The target was a putative secreted protein from Cryobacterium, possibly a single domain of it.

Target sequence: MVIVTHRVLDNPISGAVVDLPVGDTLEIRLNQIGGAGYLWKVADEPVNVHLDEDRLDHVAGAMPGAAAGRILTFRAVSDGTGRLRLALVRPWEDAPIEQVEVEVNVTA

Starting nanobody, numbered sequentially along the chain: QVQLQESGGGLVQAGGSLRLSCAASGNISSDYFMGWYRQAPGKEREFVAAIIGGIYTHYADSVKGRFTISRDNAKNTVYLQMNSLKPEDTAVYYCASHLGKYWGQGTQVTVSS

Here is the predicted structure of the unmutated complex.
């Protein structure tokens, strides 16, 4: 029996470090204000992970302009250390208002 | 993975209308952002319109009141209705998803004076 583990980071502070076996997943939960155009972008996806799921927490999306949860699920795909960078941006603006960097250490 | 294919471009006289389509394949139901960008010859790619969360829209100032973005979830397709077209709207129009992670190949729009 293969045990696949699941890590969850809730609104992580930049500089968080996560250790994952290959095949395991990292779920990152983030607050955003989609109605104001502020959305989390995966600014740098390192080669040792892959974004498998990108969804909204549906409860917060019931009202226009309301804050909504964003849920990003990454799978550890290869051995190595990578830096996952997330940026809170508007698609029509260049500069993010918030950035988060997570170090992901994947072991075979 | 997401693949995007634009269509609906063409040649139109100033004042005319055109409707662009962007058909998406793959899993975009979780995508919070779909948008249109354009690039005129010799210029940088610029933002045109976005639809966020399937219902919230935003437009570049240069197209407000003339362009309308919409989404048909059943067809997995985003539309850009372009009215009152001007020669300065001439460009290759690109569809994008996932905040610019996936792009279509573009469709040419040419507005003659």
């Amino acid at each position: 029996m293969v045990i696949v583990t699941h890590r969850v980071l809730d609104n992580p502070i930049s500089g968080a470090v996560v250790d994952l076996p290959v095949g395991d997943t990292l779920e990152i939960r983030l607050n955003q204000i989609g109605g104001a155009g502020y959305l989390w972008k995966v600014a740098d996806e390192p080669v040792n992970v892959h974004l498998d799921e990108d969804r909204l927490d549906h409860v917060a999306g019931a009202m226009p302009g309301a804050a909504a949860g964003r849920i990003l699920t990454f799978r550890a795909v290869s051995d190595g250390t990578g830096r996952l960078r997330l940026a809170l941006v508007r698609p029509w603006e260049d500069a993010p208002i918030e950035q988060v960097e997570v170090e992901v250490n994947v072991t075979a | 993975q997401v693949q995007l294919q634009e269509s609906g471009g063409g040649l139109v006289q100033a004042g005319g209308s055109l409707r662009l389509s962007c058909a998406a394949s793959g899993n975009i139901s979780s995508d919070y952002f779909m948008g249109w960008y354009r690039q005129a010859p010799g210029k940088e790619r610029e933002f045109v319109a976005a639809i966020i969360g399937g219902i919230y829209t935003h437009y570049a100032d240069s197209v407000k009141g003339r362009f309308t973005i919409s989404r048909d979830n059943a067809k997995n397709t985003v539309y850009l209705q372009m009215n009152s077209l001007k020669p300065e709207d001439t460009a290759v129009y690109y569809c994008a998803s996932h905040l610019g992670k996936y792009w279509g190949q573009g469709t040419q729009v040419t507005v003659s004076s």

All structures and binding changes described here were computed predictions, not laboratory measurements.

## Variant 1: F33Y

F33Y, which added a hydroxyl to an aromatic ring in the binder's CDR1, was predicted to be neutral. Neither the starting nanobody nor this variant could be placed reliably on the target, so there were no dependable contacts to compare.

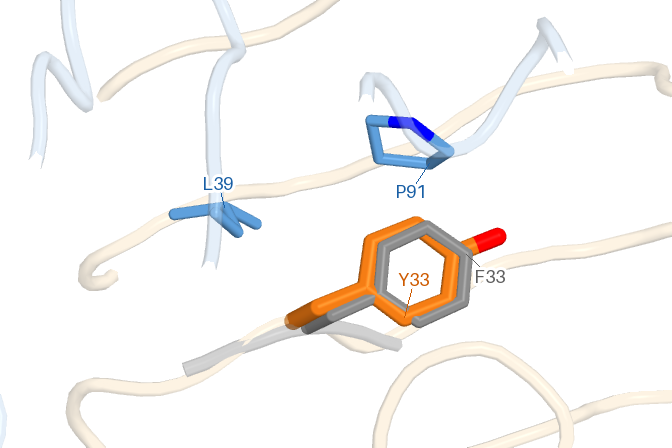
F33Y near target Leu39 and Pro91, with the old side chain in gray, the new one in orange and target residues in blue. Only one of the repeated predictions is pictured each time, with dashes for its possible hydrogen bonds; only those that persist from model to model count as bonds in the text.

## Variant 2: H98Y

H98Y in CDR3 ranked about level with the parent sequence. Tyrosine offered a larger ring than histidine, but the binding mode remained uncertain.

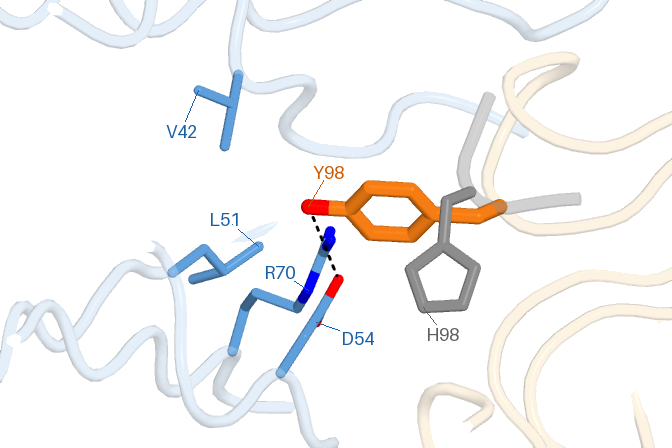
H98Y with target Val42, Leu51, Asp54 and Arg70.

## Variant 3: F33E

F33E in CDR1 was also predicted to be neutral. Exchanging a hydrophobic ring for a negative charge was a drastic chemical change, but without a defined interface it revealed little about the position.

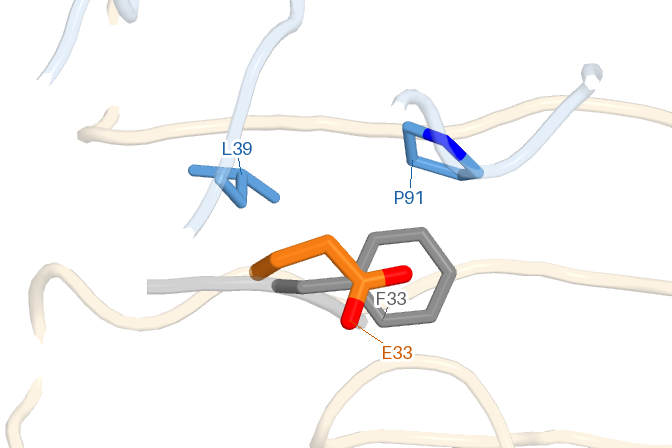
F33E with target Leu39 and Pro91.

## Variant 4: Y56R

Y56R in CDR2 left the ranking essentially unchanged. The long, positively charged arginine brought the nanobody no closer to a settled orientation.

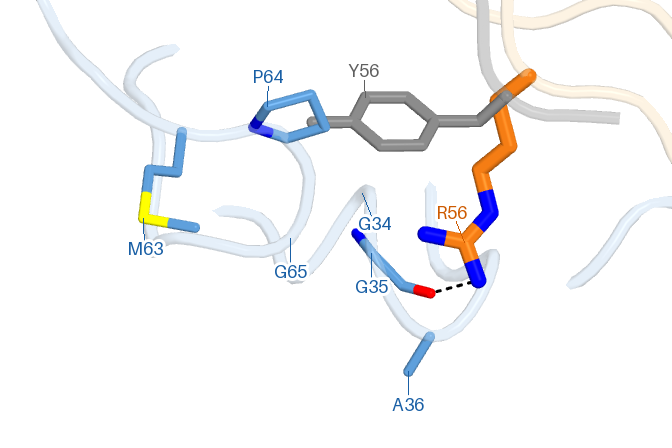
Y56R with target Gly34 to Ala36 and Met63 to Gly65.

## Variant 5: Y32T/Y56I

Y32T/Y56I, spanning CDR1 and CDR2, was neither a better nor a poorer predicted binder. Both tyrosines gave way to smaller, beta-branched residues, and the placement stayed unresolved.

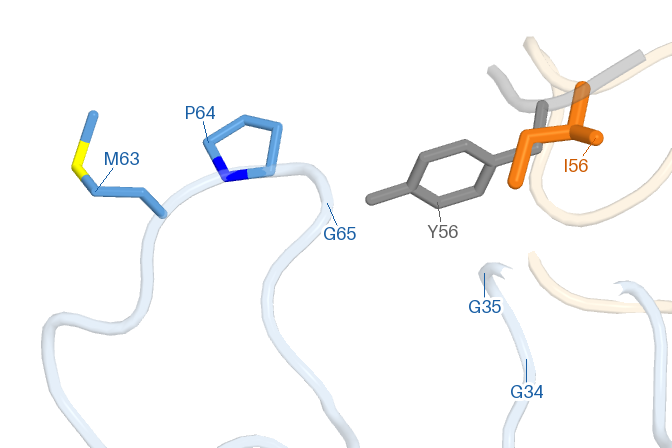
Y56I with target Gly34, Gly35 and Met63 to Gly65.

## Variant 6: Y56K

Y56K in CDR2 was predicted to be neutral. Like arginine, lysine supplied a flexible positive side chain without producing a credible complex.

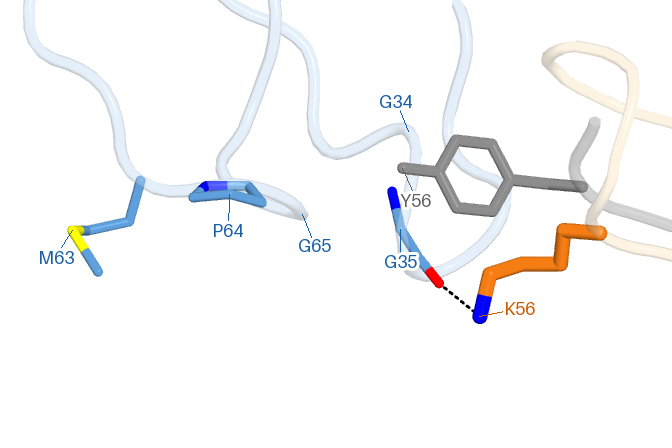
Y56K with target Gly34, Gly35 and Met63 to Gly65.

## Variant 7: I52L

I52L in CDR2 ranked much like the parent sequence. It only moved the branch point of a hydrophobic side chain, and the docking remained ambiguous.

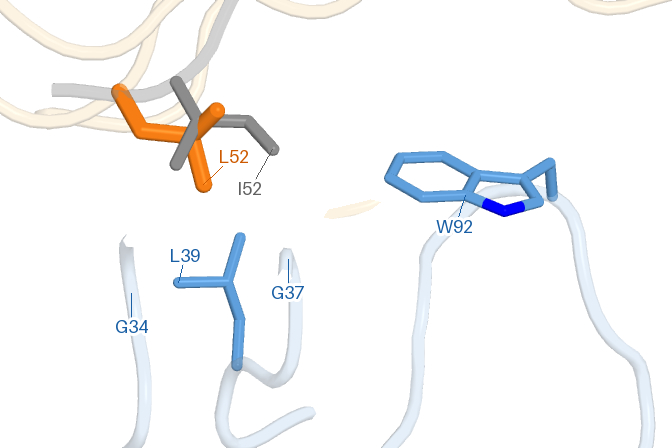
I52L with target Gly34, Gly37, Leu39 and Trp92.

## Variant 8: F33M

F33M, which put a flexible hydrophobic chain in place of the CDR1 ring, made no appreciable difference to the ranking. Again no reliable interface emerged, and the starting nanobody remained the parent sequence.

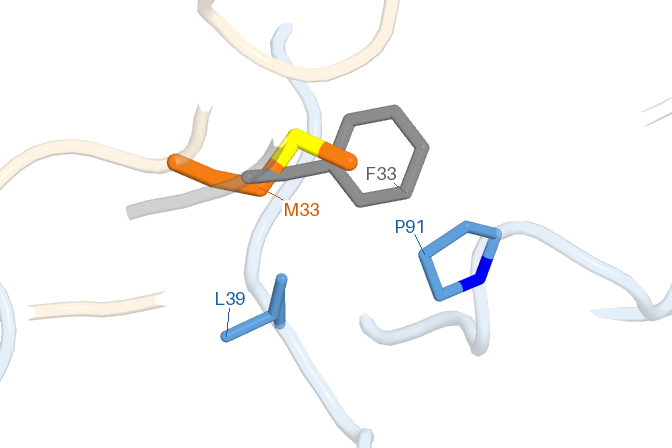
F33M with target Leu39 and Pro91.

## Variant 9: G53D

G53D in CDR2 was a far better predicted binder and became the parent sequence. The nanobody now adopted a defined position, in which Asp53 formed a hydrogen bond with the target's Gln32 and rested against its Leu56, both strand residues.

Glycine has no side chain and allows unusual backbone freedom. Aspartate may therefore have helped by filling space at the interface, by restricting the loop's shape, or both.

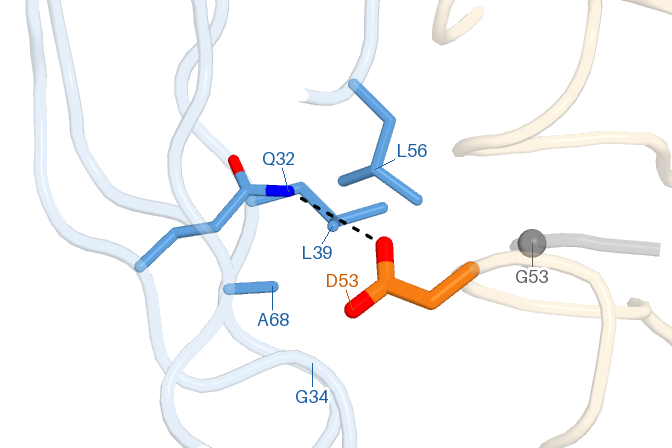
G53D with target Gln32, Gly34, Leu39, Leu56 and Ala68.

## Variant 10: D53L

D53L in CDR2 was predicted to be tolerated, with no gain, so Asp53 stayed. Leucine gave up the hydrogen bond to the target's Gln32, kept the contact with Leu56 and added contacts with Gly34 and Ala68. Meanwhile, the binder's Ile52 and Tyr56 lost their hold on target Gly34.

The hydrogen bond was thus dispensable. Aspartate and leucine are similar in shape, which suggested that occupying this space mattered more than carrying a charge.

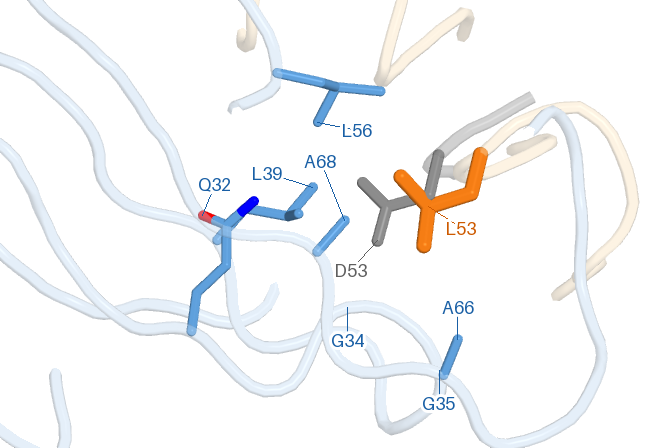
D53L with target residues including Gln32, Gly34, Leu56 and Ala68.

## Variant 11: D53P/I55V

D53P/I55V, both in CDR2, ranked worse and was not kept. Pro53 held neither of aspartate's contacts with target Gln32 and Leu56. Val55 only grazed Leu56, where Ile55 had made no consistent contact.

The nanobody also shifted on the target. Its Asp31 gained a hydrogen bond to target His58, and its Tyr56 met target Gly37, but its Tyr32 lost hydrogen bonds to target Asp54 and Arg70, along with its packing against Arg70. Proline's rigid backbone may have reshaped CDR2 and so displaced CDR1, although the two mutations were not tested separately.

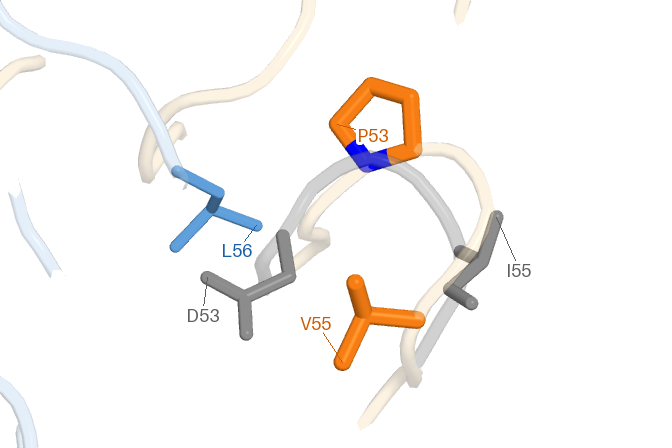
D53P/I55V with target Leu56, the old binder superimposed on the new pose.

## Variant 12: I55M/L99K

I55M/L99K, in CDR2 and CDR3 respectively, was predicted to be deleterious and was dropped. Position 55 made no lasting target contact as either isoleucine or methionine. Leu99, however, had nestled against the target's Leu39, Lys41 and Pro91, and Lys99 lost all of this. The neighboring binder His98 also lost contact with target Asp54.

Position 99 was the likelier cause, though it was not isolated. A charged amine would suit the hydrophobic Leu39 and Pro91 poorly and could be repelled by Lys41.

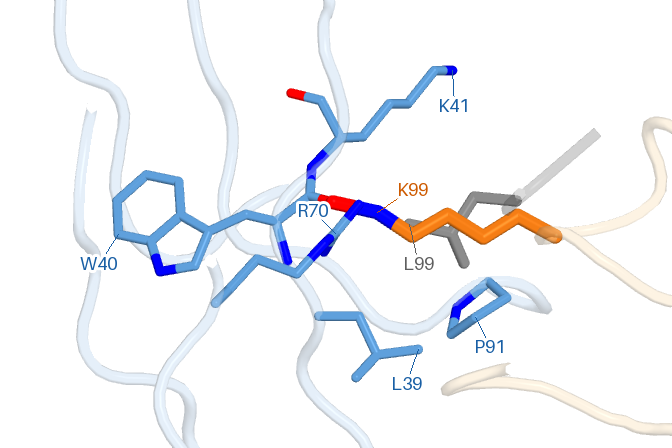
L99K with target Leu39, Trp40, Lys41, Arg70 and Pro91.

## Variant 13: Y56L

Y56L in CDR2 was predicted to be neutral, and the parent sequence was retained. Tyr56 had lain against the target's helical Gly34 and Gly35, whereas leucine only brushed these and Gly37. The binder's Ile52 also lost its contact with Gly34.

Glycines expose backbone on which a flat ring can rest, but the unchanged ranking suggested that this ring contributed little.

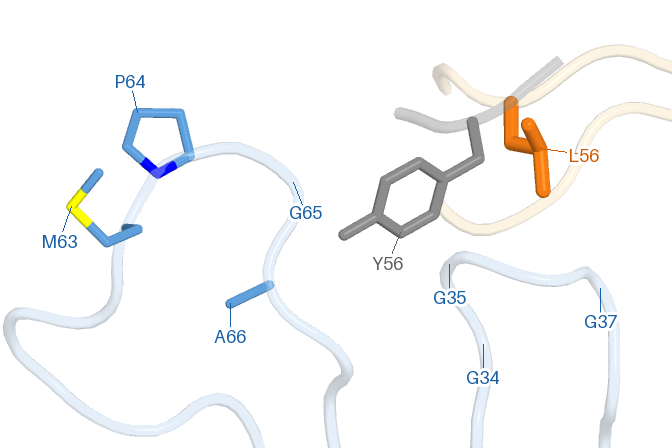
Y56L with target Gly34, Gly35, Gly37 and Met63 to Ala66.

## Variant 14: H58F/H98N

H58F/H98N, in CDR2 and CDR3 respectively, ranked better, and both mutations were carried forward. The binder's His58 had contacted only target Trp92, while Phe58 also reached Ala36 and Gly37. Asn98 sat more lightly against target Asp54 than His98 had. Elsewhere, the binder's Ile52 gained contacts with target Gly37 and Pro91, and its Ser29 with target Arg55.

A fully hydrophobic ring plausibly suited the surface around Trp92 and Ala36 better than histidine did. Because the mutations came together, neither could be credited alone.

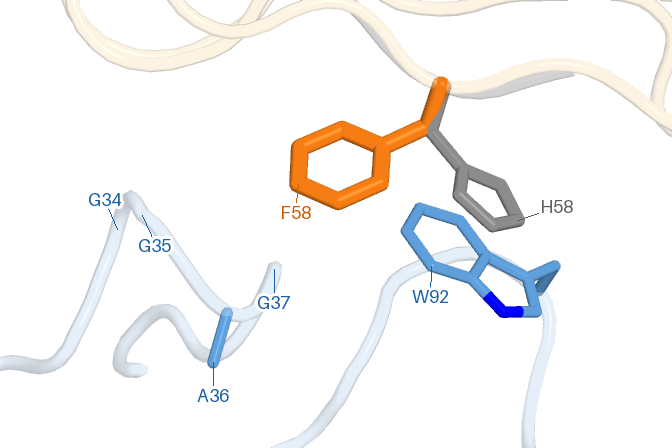
H58F with target Gly34 to Gly37 and Trp92.

## Variant 15: K101R

K101R in CDR3 was predicted to be advantageous and became the parent sequence. Lys101 had made only glancing contact with the target's Glu45 and Leu51. Arg101 formed a salt bridge with Glu45, a loop residue, and lay against Leu51. The binder's Tyr32 also gained contact with target Leu39.

Since the charge was unchanged, the benefit probably came from geometry. Arginine reaches farther, and its flat guanidinium group can both pair with a carboxylate and cover a hydrophobic neighbor.

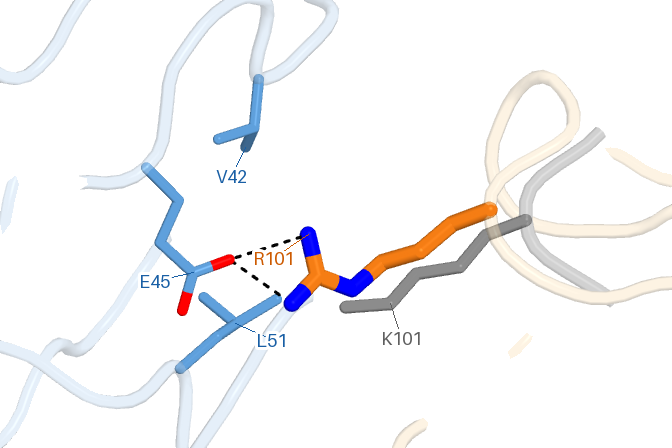
K101R with target Val42, Glu45 and Leu51.

## Variant 16: D31H

D31H in CDR1 was a poorer predicted binder and was not adopted. Asp31 had fitted against the target's Arg55 and Leu56 and formed a hydrogen bond with the Leu56 backbone. His31 made no persistent contact, and the binder's Ile28 and Ser29 came away from target Asp52 and Arg55, respectively.

A small, negative residue probably suited this strand beside the positive Arg55. The bulkier, largely uncharged histidine appeared to loosen the adjoining stretch of CDR1 as well.

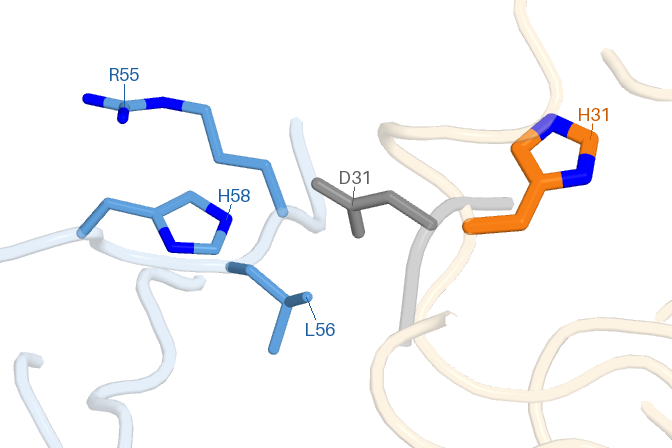
D31H with target Arg55, Leu56 and His58.

## The resulting design

The best design carried G53D/H58F/H98N/K101R. It ranked far better than the starting nanobody, with a moderately confident predicted interface.

Final sequence: QVQLQESGGGLVQAGGSLRLSCAASGNISSDYFMGWYRQAPGKEREFVAAIIDGIYTFYADSVKGRFTISRDNAKNTVYLQMNSLKPEDTAVYYCASNLGRYWGQGTQVTVSS

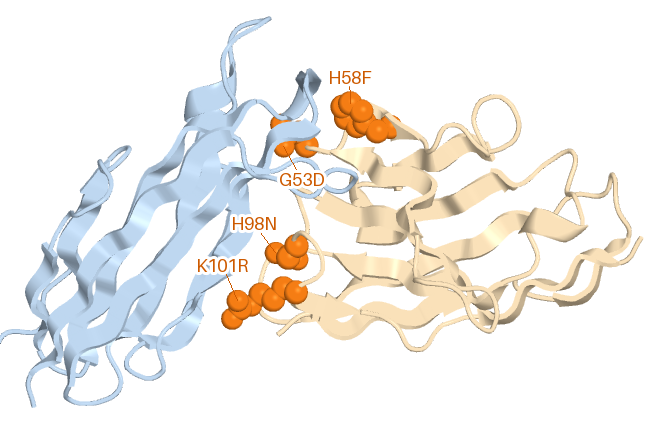
The final complex, with the target in pale blue, the binder in pale orange and the side chains that differ from the start as orange spheres.

## What the predictions favored

The predictions favored hydrophobic cover for the target's Leu39, Pro91 and Trp92. The binder's Phe33, Ile52 and Leu99 met Leu39 and Pro91, while framework Phe47 and CDR2 Phe58 met Trp92. Phe33, Phe47 and Ile52 were never varied in a defined complex, so their roles rested on contacts alone.

Along the target's strands, polar side chains supplied hydrogen bonds: binder Asp31 to the Leu56 backbone, Tyr32 to Asp54 and Arg70, and, in the final model, Asn98 to Asp54. Arginine was preferred to lysine at binder position 101, opposite target Glu45 and Leu51. Position 53 favored a medium-sized side chain against target Leu56, with aspartate and leucine about equal, and position 56 accepted tyrosine or leucine.

The choices to avoid were glycine at binder position 53 and histidine at 31. Proline at 53 and lysine at 99 also appeared unfavorable, although each was tested only alongside a mutation at position 55.